# Side-chain recognition between a minibinder and a DUF1851 domain-containing protein

Target, a DUF1851 domain-containing protein from Janthinobacterium: MYRLLLQSTAVSQAMGRWANFVGEFDEVFGYSYLRDVFLRNPSGGQCAVLFTVNPEIVPLGMNSITAFIESFLTHPETKRLILKEEKVVEIETRLGALDNGEIFIPVPFPFMGGDSSVASYKKGNFFTYVELVGGLQDIEPSGAVGT

Starting minibinder: NVISDEEIDRLIERLAAAAESPAELHAALARLGLAVALGQEEVELEGFSPELQRVVAEVFAELRERARSLSPDEQRRQRQLVAERFFRYIHENP

Modelled complex:
Amino acid sequence: MYRLLLQSTAVSQAMGRWANFVGEFDEVFGYSYLRDVFLRNPSGGQCAVLFTVNPEIVPLGMNSITAFIESFLTHPETKRLILKEEKVVEIETRLGALDNGEIFIPVPFPFMGGDSSVASYKKGNFFTYVELVGGLQDIEPSGAVGT
Amino acid sequence: NVISDEEIDRLIERLAAAAESPAELHAALARLGLAVALGQEEVELEGFSPELQRVVAEVFAELRERARSLSPDEQRRQRQLVAERFFRYIHENP
């Protein structure tokens, strides 16, 4: 229900609009099939989840990607509530498997009145999606708010 | 006042006292932590023992009541602190 990047990338590089929002959690190492981003602070290894709809960054108490996988991503409650395992299976049955860099995107977006039904989903590019929804939710680029 | 680490630890202690097993405690912490982090208005109680259901509901209600007196930035910080500490507990107490 998620993909880990073969090589991590910087938020400032791949998701630049979000750089100020995520602060120290500048390393993107994965993402969920539905829209959330897995981040790490390079300076201590602490992991966080960026929720891209109704935006929030949530640091977690794991200081390595291995601990994050073992204690968060594989936890049954995370699979149910964050990764939405049952819904993703239904969407995959309808649309087929994702290629690298793809996610399932509800059209219209929930914050624009979409119902997020299984039938509303399409495939799209992860990095294009996160930039677009950041802009639509007024996530401001670093320095834009009078720094 | 944003919730302190000591106050969060007391919430964990109350949940631990009500849970029938370490696995049940971890499920409650994960569900509460995610409900709080996502700003949900309700928390699911299904699947927990009756005493744990009661304490989960009480803890969630107390966190929501506490948040009502906070600014938006403080509310965000509180959600982050609670989720972070609950998942740290899960990780550190396998």

All structures and effects on binding described here were computed, and none was measured.

## Helix 2 and the surface around target E77

Round 1 introduced L34A. Compared with the starting design, which served as the template, the variant showed a large loss of predicted affinity. L34, in binder helix 2, had rested against target F72, E77, L81 and I82, whereas the alanine variant could not be placed reliably. A methyl group was probably too small to fill this largely hydrophobic site.

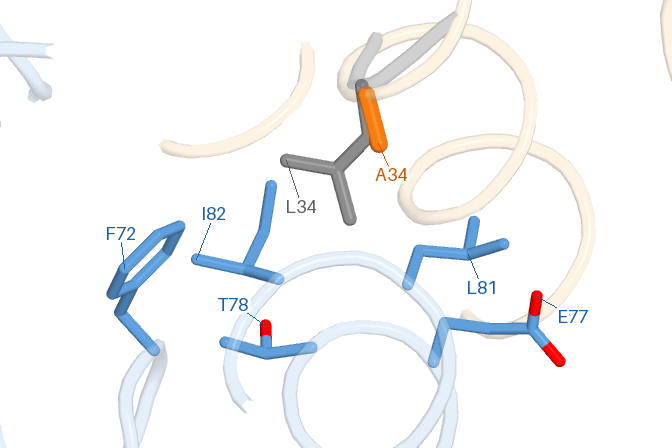
L34A overlaid on the template's pose near target F72, E77, L81 and I82, with the old side chain gray, the new one orange and target residues blue. The close-ups each come from a single predicted structure, whose polar contacts are dashed; the discussion ignores those that don't recur across predictions.

When A30N+A37K was applied in round 2, predicted binding fell steeply and the binding mode became uncertain. Binder A30 had lain against target H75 and E77, and binder A37 against target V58. Larger polar groups may have fitted these close approaches poorly, but neither substitution was tested alone.

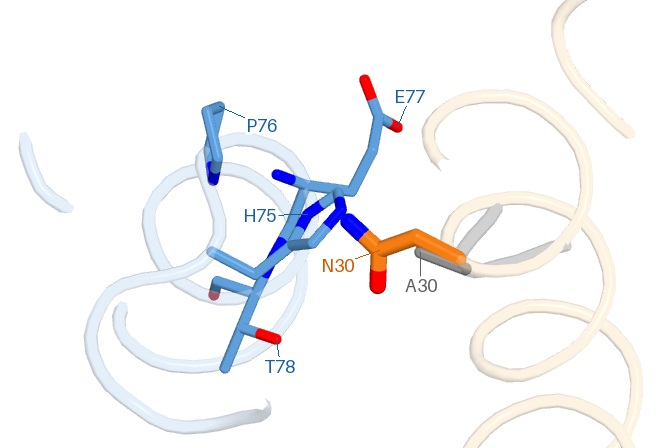
A30N overlaid on the template's pose near target H75 and E77.

## Helix 4 and the target's E56–M62 segment

In round 3, F87M was expected to lower affinity greatly. The phenyl ring, in binder helix 4, had contacted target L60, M62 and F72, and with methionine no dependable complex emerged. Since both residues are hydrophobic, the site seemed to require the breadth and rigidity of a ring as well.

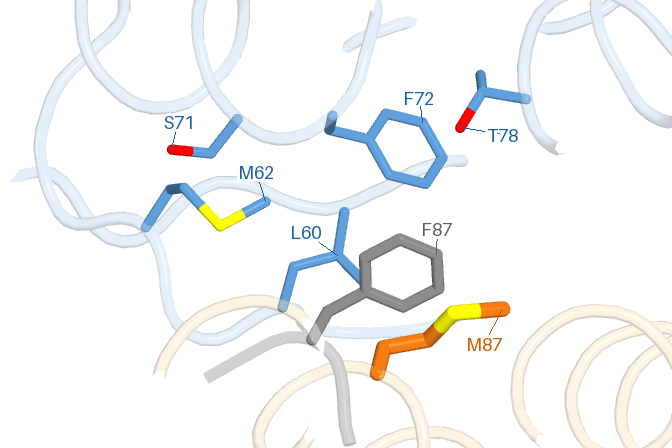
F87M beside target L60, M62 and F72.

Relative to the template, the Q80R binder of round 4 showed essentially unchanged predicted affinity and was not adopted. Arginine preserved the glutamine's hydrogen bond to the target I57 backbone and its contact with target P59, while turning a hydrogen bond with target E56 into a salt bridge. Binder L38 also lost touch with target I82. The added charge apparently offered little over an existing hydrogen bond.

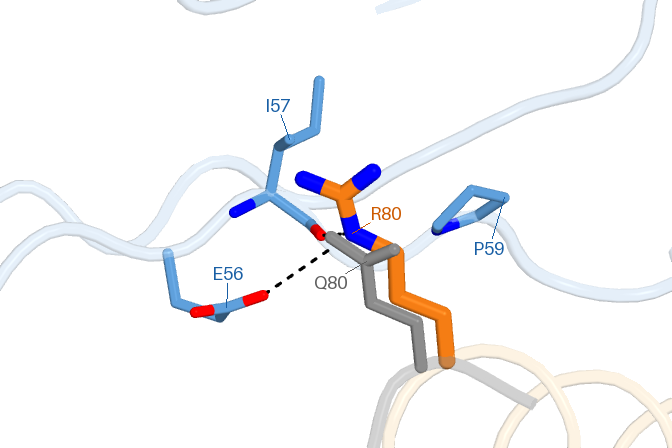
Q80R beside target E56, I57 and P59.

With R76K+R88W, in round 5, modelled binding went down. Binder R76 had lain against target E56 and formed a salt bridge with it, but lysine only grazed that residue, and binder Q80 lost its hydrogen bond to it. At binder position 88, tryptophan met target G61 just as arginine had. Weaker pairing with E56 was a plausible cause, although the tryptophan could also have contributed.

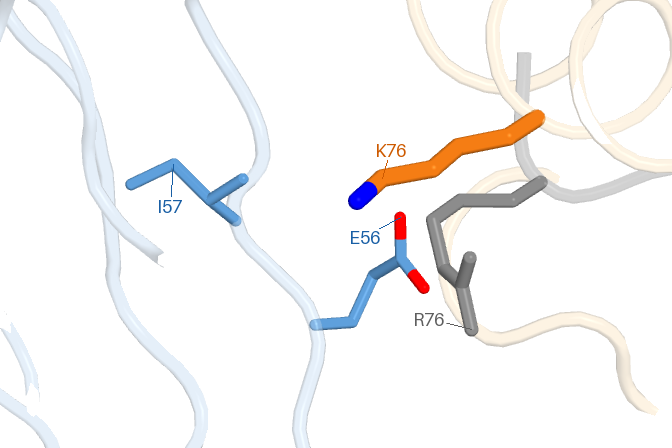
R76K beside target E56 and I57.

## Contacts at target F51, G61 and V58

In silico, L38V left affinity about the same in round 6, and the template was retained. In binder helix 2, leucine had reached target F51 and I82, while the shorter valine reached only F51. As in round 4, the I82 contact from this position appeared dispensable.

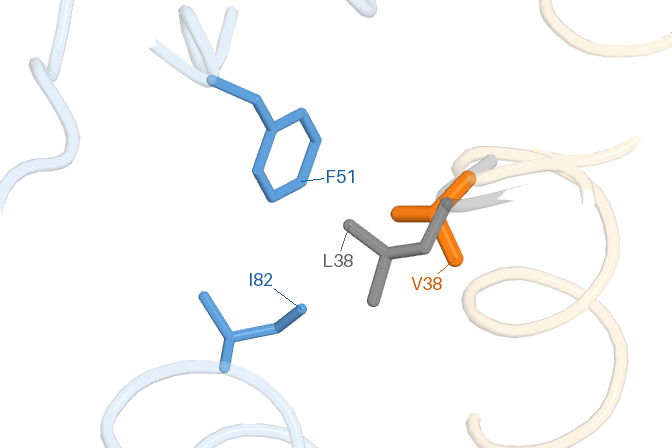
L38V beside target F51 and I82.

Against the template, the R88Y binder of round 7 showed a large drop in computed affinity. Tyrosine kept the arginine's contact with target G61, and the only contact lost, between binder L38 and target I82, had disappeared before without penalty. The contacts therefore did not explain this result.

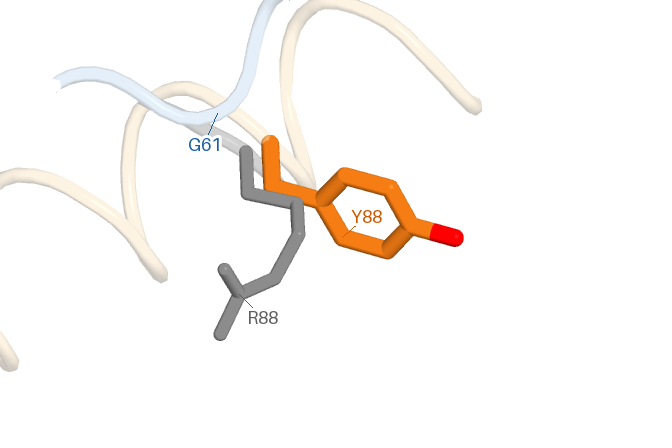
R88Y beside target G61.

When A37E was applied in round 8, predicted binding declined sharply, leaving no well-defined complex. The binder's alanine had touched target V58. A carboxylate against this nonpolar surface would probably have given up water without gaining a charged partner.

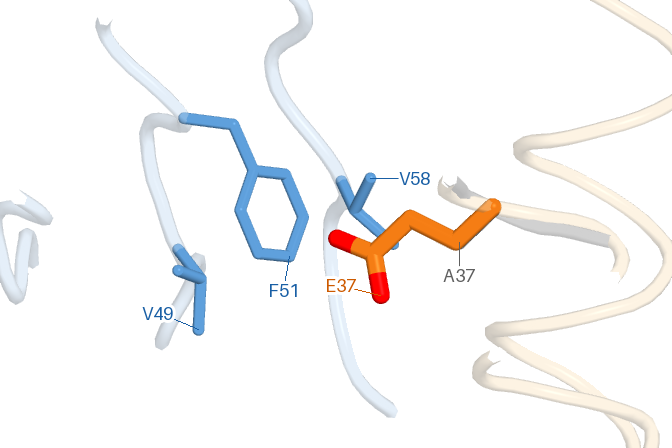
A37E overlaid on the template's pose near target V49, F51 and V58.

## Polar contacts on helices 2 and 4

In round 9, R31M+Q80N was expected to reduce affinity greatly, and the binder's placement became unreliable. Methionine could not reproduce the salt bridge from binder R31 to target E77. Asparagine, one methylene shorter than binder Q80, may have fallen short of target E56 and the I57 backbone. Either substitution could have been responsible.

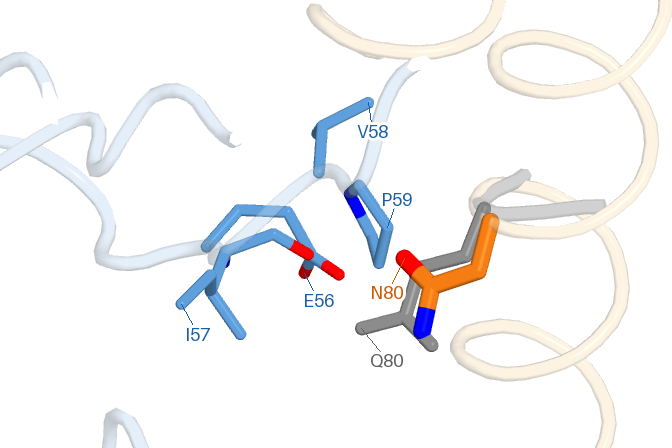
Q80N overlaid on the template's pose near target E56, I57 and P59.

Compared with the template, the H91V binder of round 10 had much lower predicted affinity. Near the end of binder helix 4, histidine had contacted target M62, A67 and S71 and formed a hydrogen bond with S71. Valine retained only M62, suggesting that the ring's reach, its polarity or both mattered.

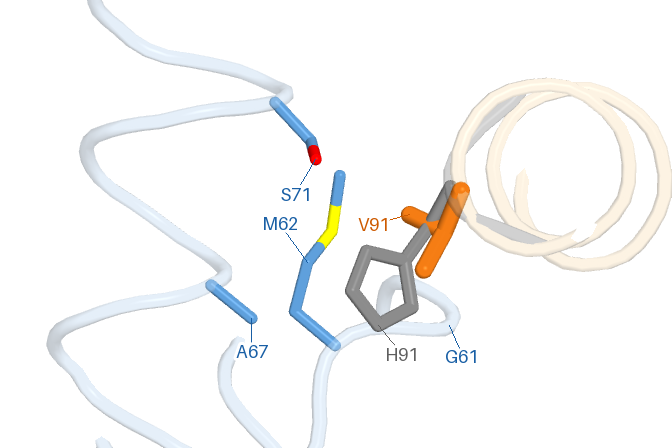
H91V beside target M62, A67 and S71.

## The loop after helix 2 and neighboring sites

On applying G39R in round 11, predicted binding rose steeply, and this variant became the template. The glycine, in a binder loop, had made no lasting contact with the target. Arginine formed hydrogen bonds to the backbone of target N54 and P55 and a salt bridge with target E56. Binder R76 and Q80 gave up their interactions with E56, so the gain more likely came from the new backbone bonds than from the exchange of partners at that glutamate.

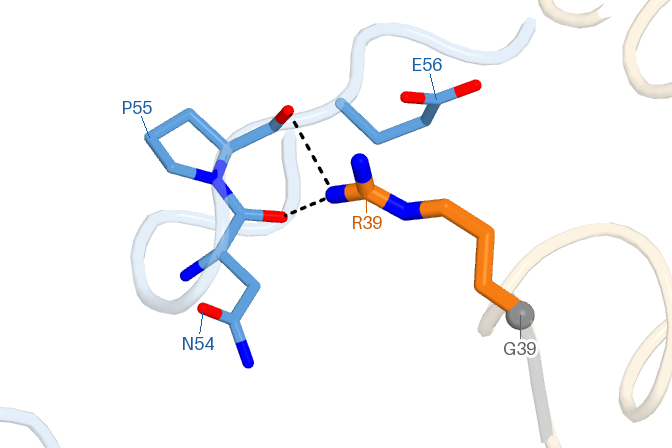
G39R beside target N54, P55 and E56.

In round 12, R31Q was computed to lower affinity greatly. Binder R31 had formed a salt bridge with target E77 despite the nearby positive charge of target R80, whereas glutamine merely brushed target E77, R80 and L81. Binder A30, L34 and L38 also lost contact with target H75, F72 and I82, respectively. The salt bridge apparently helped seat helix 2 and outweighed any repulsion.

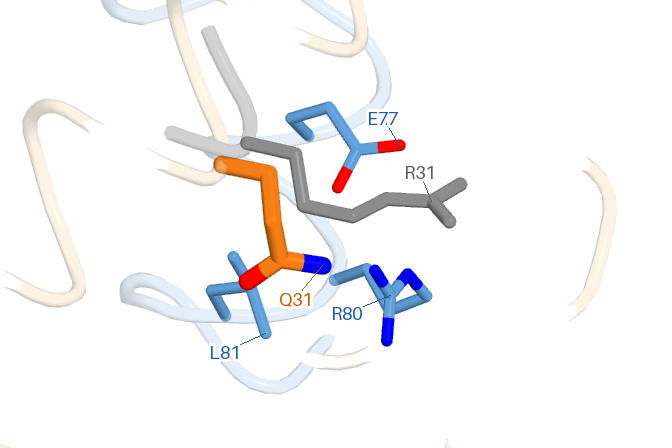
R31Q beside target E77, R80 and L81.

Relative to the template, the A37H+R39E binder of round 13 lost predicted affinity. Histidine extended the alanine's contact with target V58 to F51 and E56, with a hydrogen bond to the latter. Glutamate, however, kept none of the arginine's interactions, and binder L34 and L38 parted from target F72 and F51, respectively. A carboxylate cannot donate hydrogen bonds to backbone carbonyls and would repel E56, which may have masked any benefit from histidine.

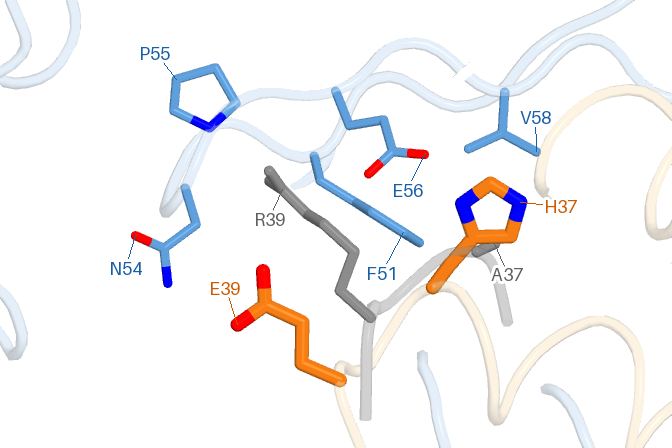
A37H+R39E beside target F51, N54, P55, E56 and V58.

When R39E+A83Q was applied in round 14, modelled binding fell sharply and no trustworthy arrangement was found. The charge reversal again removed the binder arginine that had engaged target N54, P55 and E56. In binder helix 4, A83 had only skimmed target V58 and L60, a nonpolar setting that may have suited glutamine poorly. The two effects could not be separated.

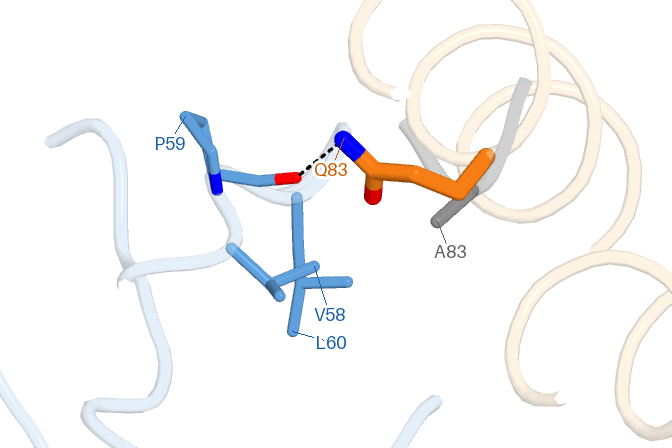
A83Q beside target V58, P59 and L60.

In silico, H26F+A37Y lowered affinity greatly in round 15 and left the binder's position in doubt. In binder helix 2, H26 had made only glancing contact with target H75, while A37 had lain against target V58. Tyrosine may have been too bulky there, but histidine had been accommodated in round 13, and a role for H26F was not excluded.

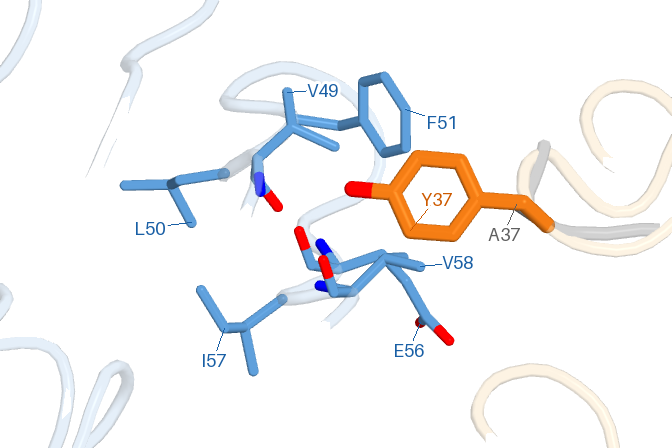
A37Y overlaid on the template's pose near target F51, E56 and V58.

## From target F72 and E77 to the N54 loop

Compared with the template, the F87W binder of round 16 gained predicted affinity and replaced it. Tryptophan kept the phenylalanine's contacts with target L60 and F72 and traded M62 for H75. Elsewhere, binder A27 and R39 settled against target E77 and E56, while binder A30, L34 and L38 lost target H75, F72 and I82, respectively. Taken with F87M, this suggested that the site favored a broad aromatic surface.

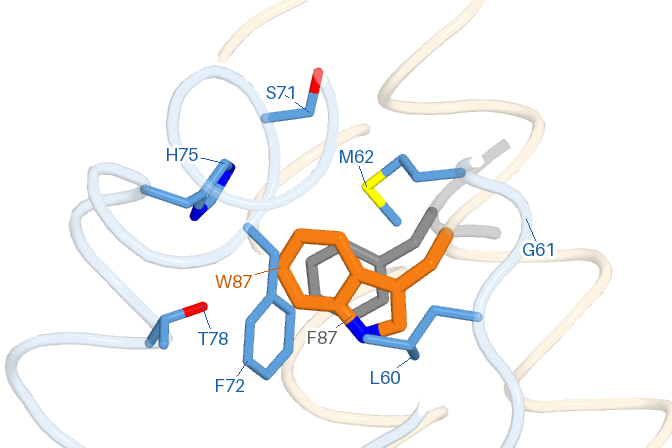
F87W beside target L60, M62, F72 and H75.

With R31K, in round 17, computed binding went down. Lysine still touched target E77 and remained close to target R80, but the salt bridge disappeared, as did the contact of binder A27 with E77. Positive charge alone seemed insufficient, and the pairing probably depended on arginine's longer reach and forked guanidinium group.

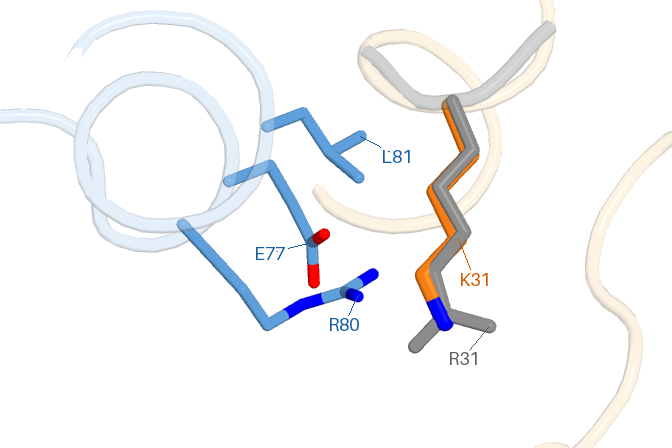
R31K beside target E77, R80 and L81.

In round 18, L38Q+A83P was expected to raise affinity, and both substitutions were carried forward. Binder Q38 kept the leucine's contact with target F51 and added hydrogen bonds with target N54 involving the backbone of each. Binder P83 pressed against target V58, which alanine had only skimmed and which binder A37 now left. Binder R39 exchanged its interactions with target E56 for another hydrogen bond to N54, binder R76 regained its E56 salt bridge, and binder W87 reached target M62. Closer fit at either substituted site could have helped, so neither could be credited alone.

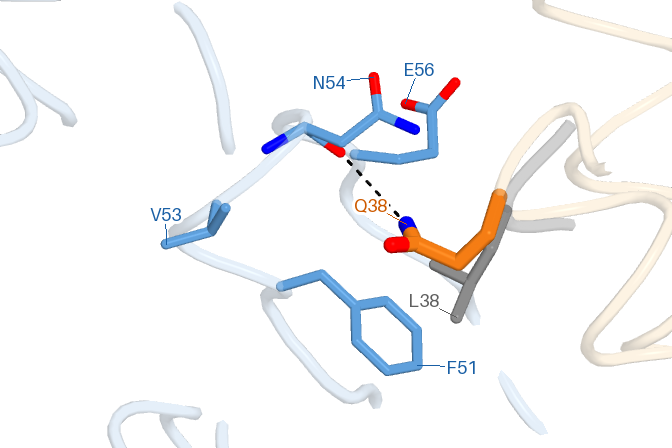
L38Q beside target F51, N54 and E56.

## The assembled interface

The best design carried L38Q+G39R+A83P+F87W. Its interface was modelled with confidence, and its predicted affinity was far above that of the starting design.

Final minibinder: NVISDEEIDRLIERLAAAAESPAELHAALARLGLAVAQRQEEVELEGFSPELQRVVAEVFAELRERARSLSPDEQRRQRQLVPERFWRYIHENP

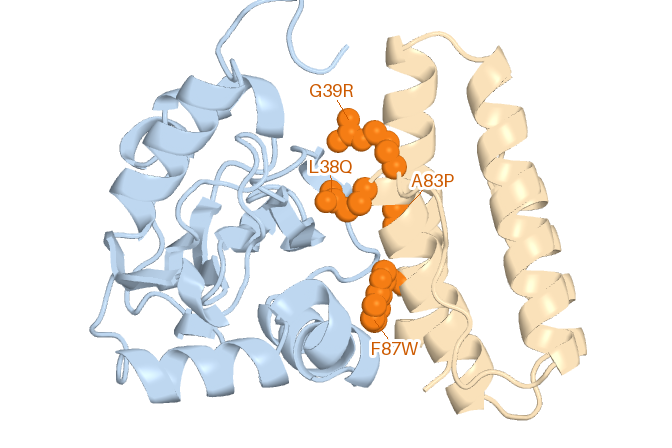
The whole final complex, with the target pale blue, the binder pale orange and side chains that differ from the start as orange spheres.

The predictions favored hydrophobic anchors supported by long polar side chains. Binder position 34 needed the bulk of leucine against the target's L81 and I82 patch. Position 87 needed an aromatic ring, preferably tryptophan, against target L60, M62 and F72, and position 91 favored histidine beside target S71.

Arginine was preferred at binder position 31, opposite target E77, and at position 39, along the target N54–P55 backbone. Position 80 accepted glutamine or arginine to reach target E56 and I57. Q38 and P83 were favored as a pair, while R76 and R88 were best left in place.

The predictions argued against shrinking binder positions 34 or 91, removing the ring at 87, placing glutamine or lysine at 31, or introducing tyrosine at 88 or glutamate at 37. Every variant that replaced A37 or placed glutamate at 39 also had lower predicted affinity, although most of that evidence came from paired substitutions.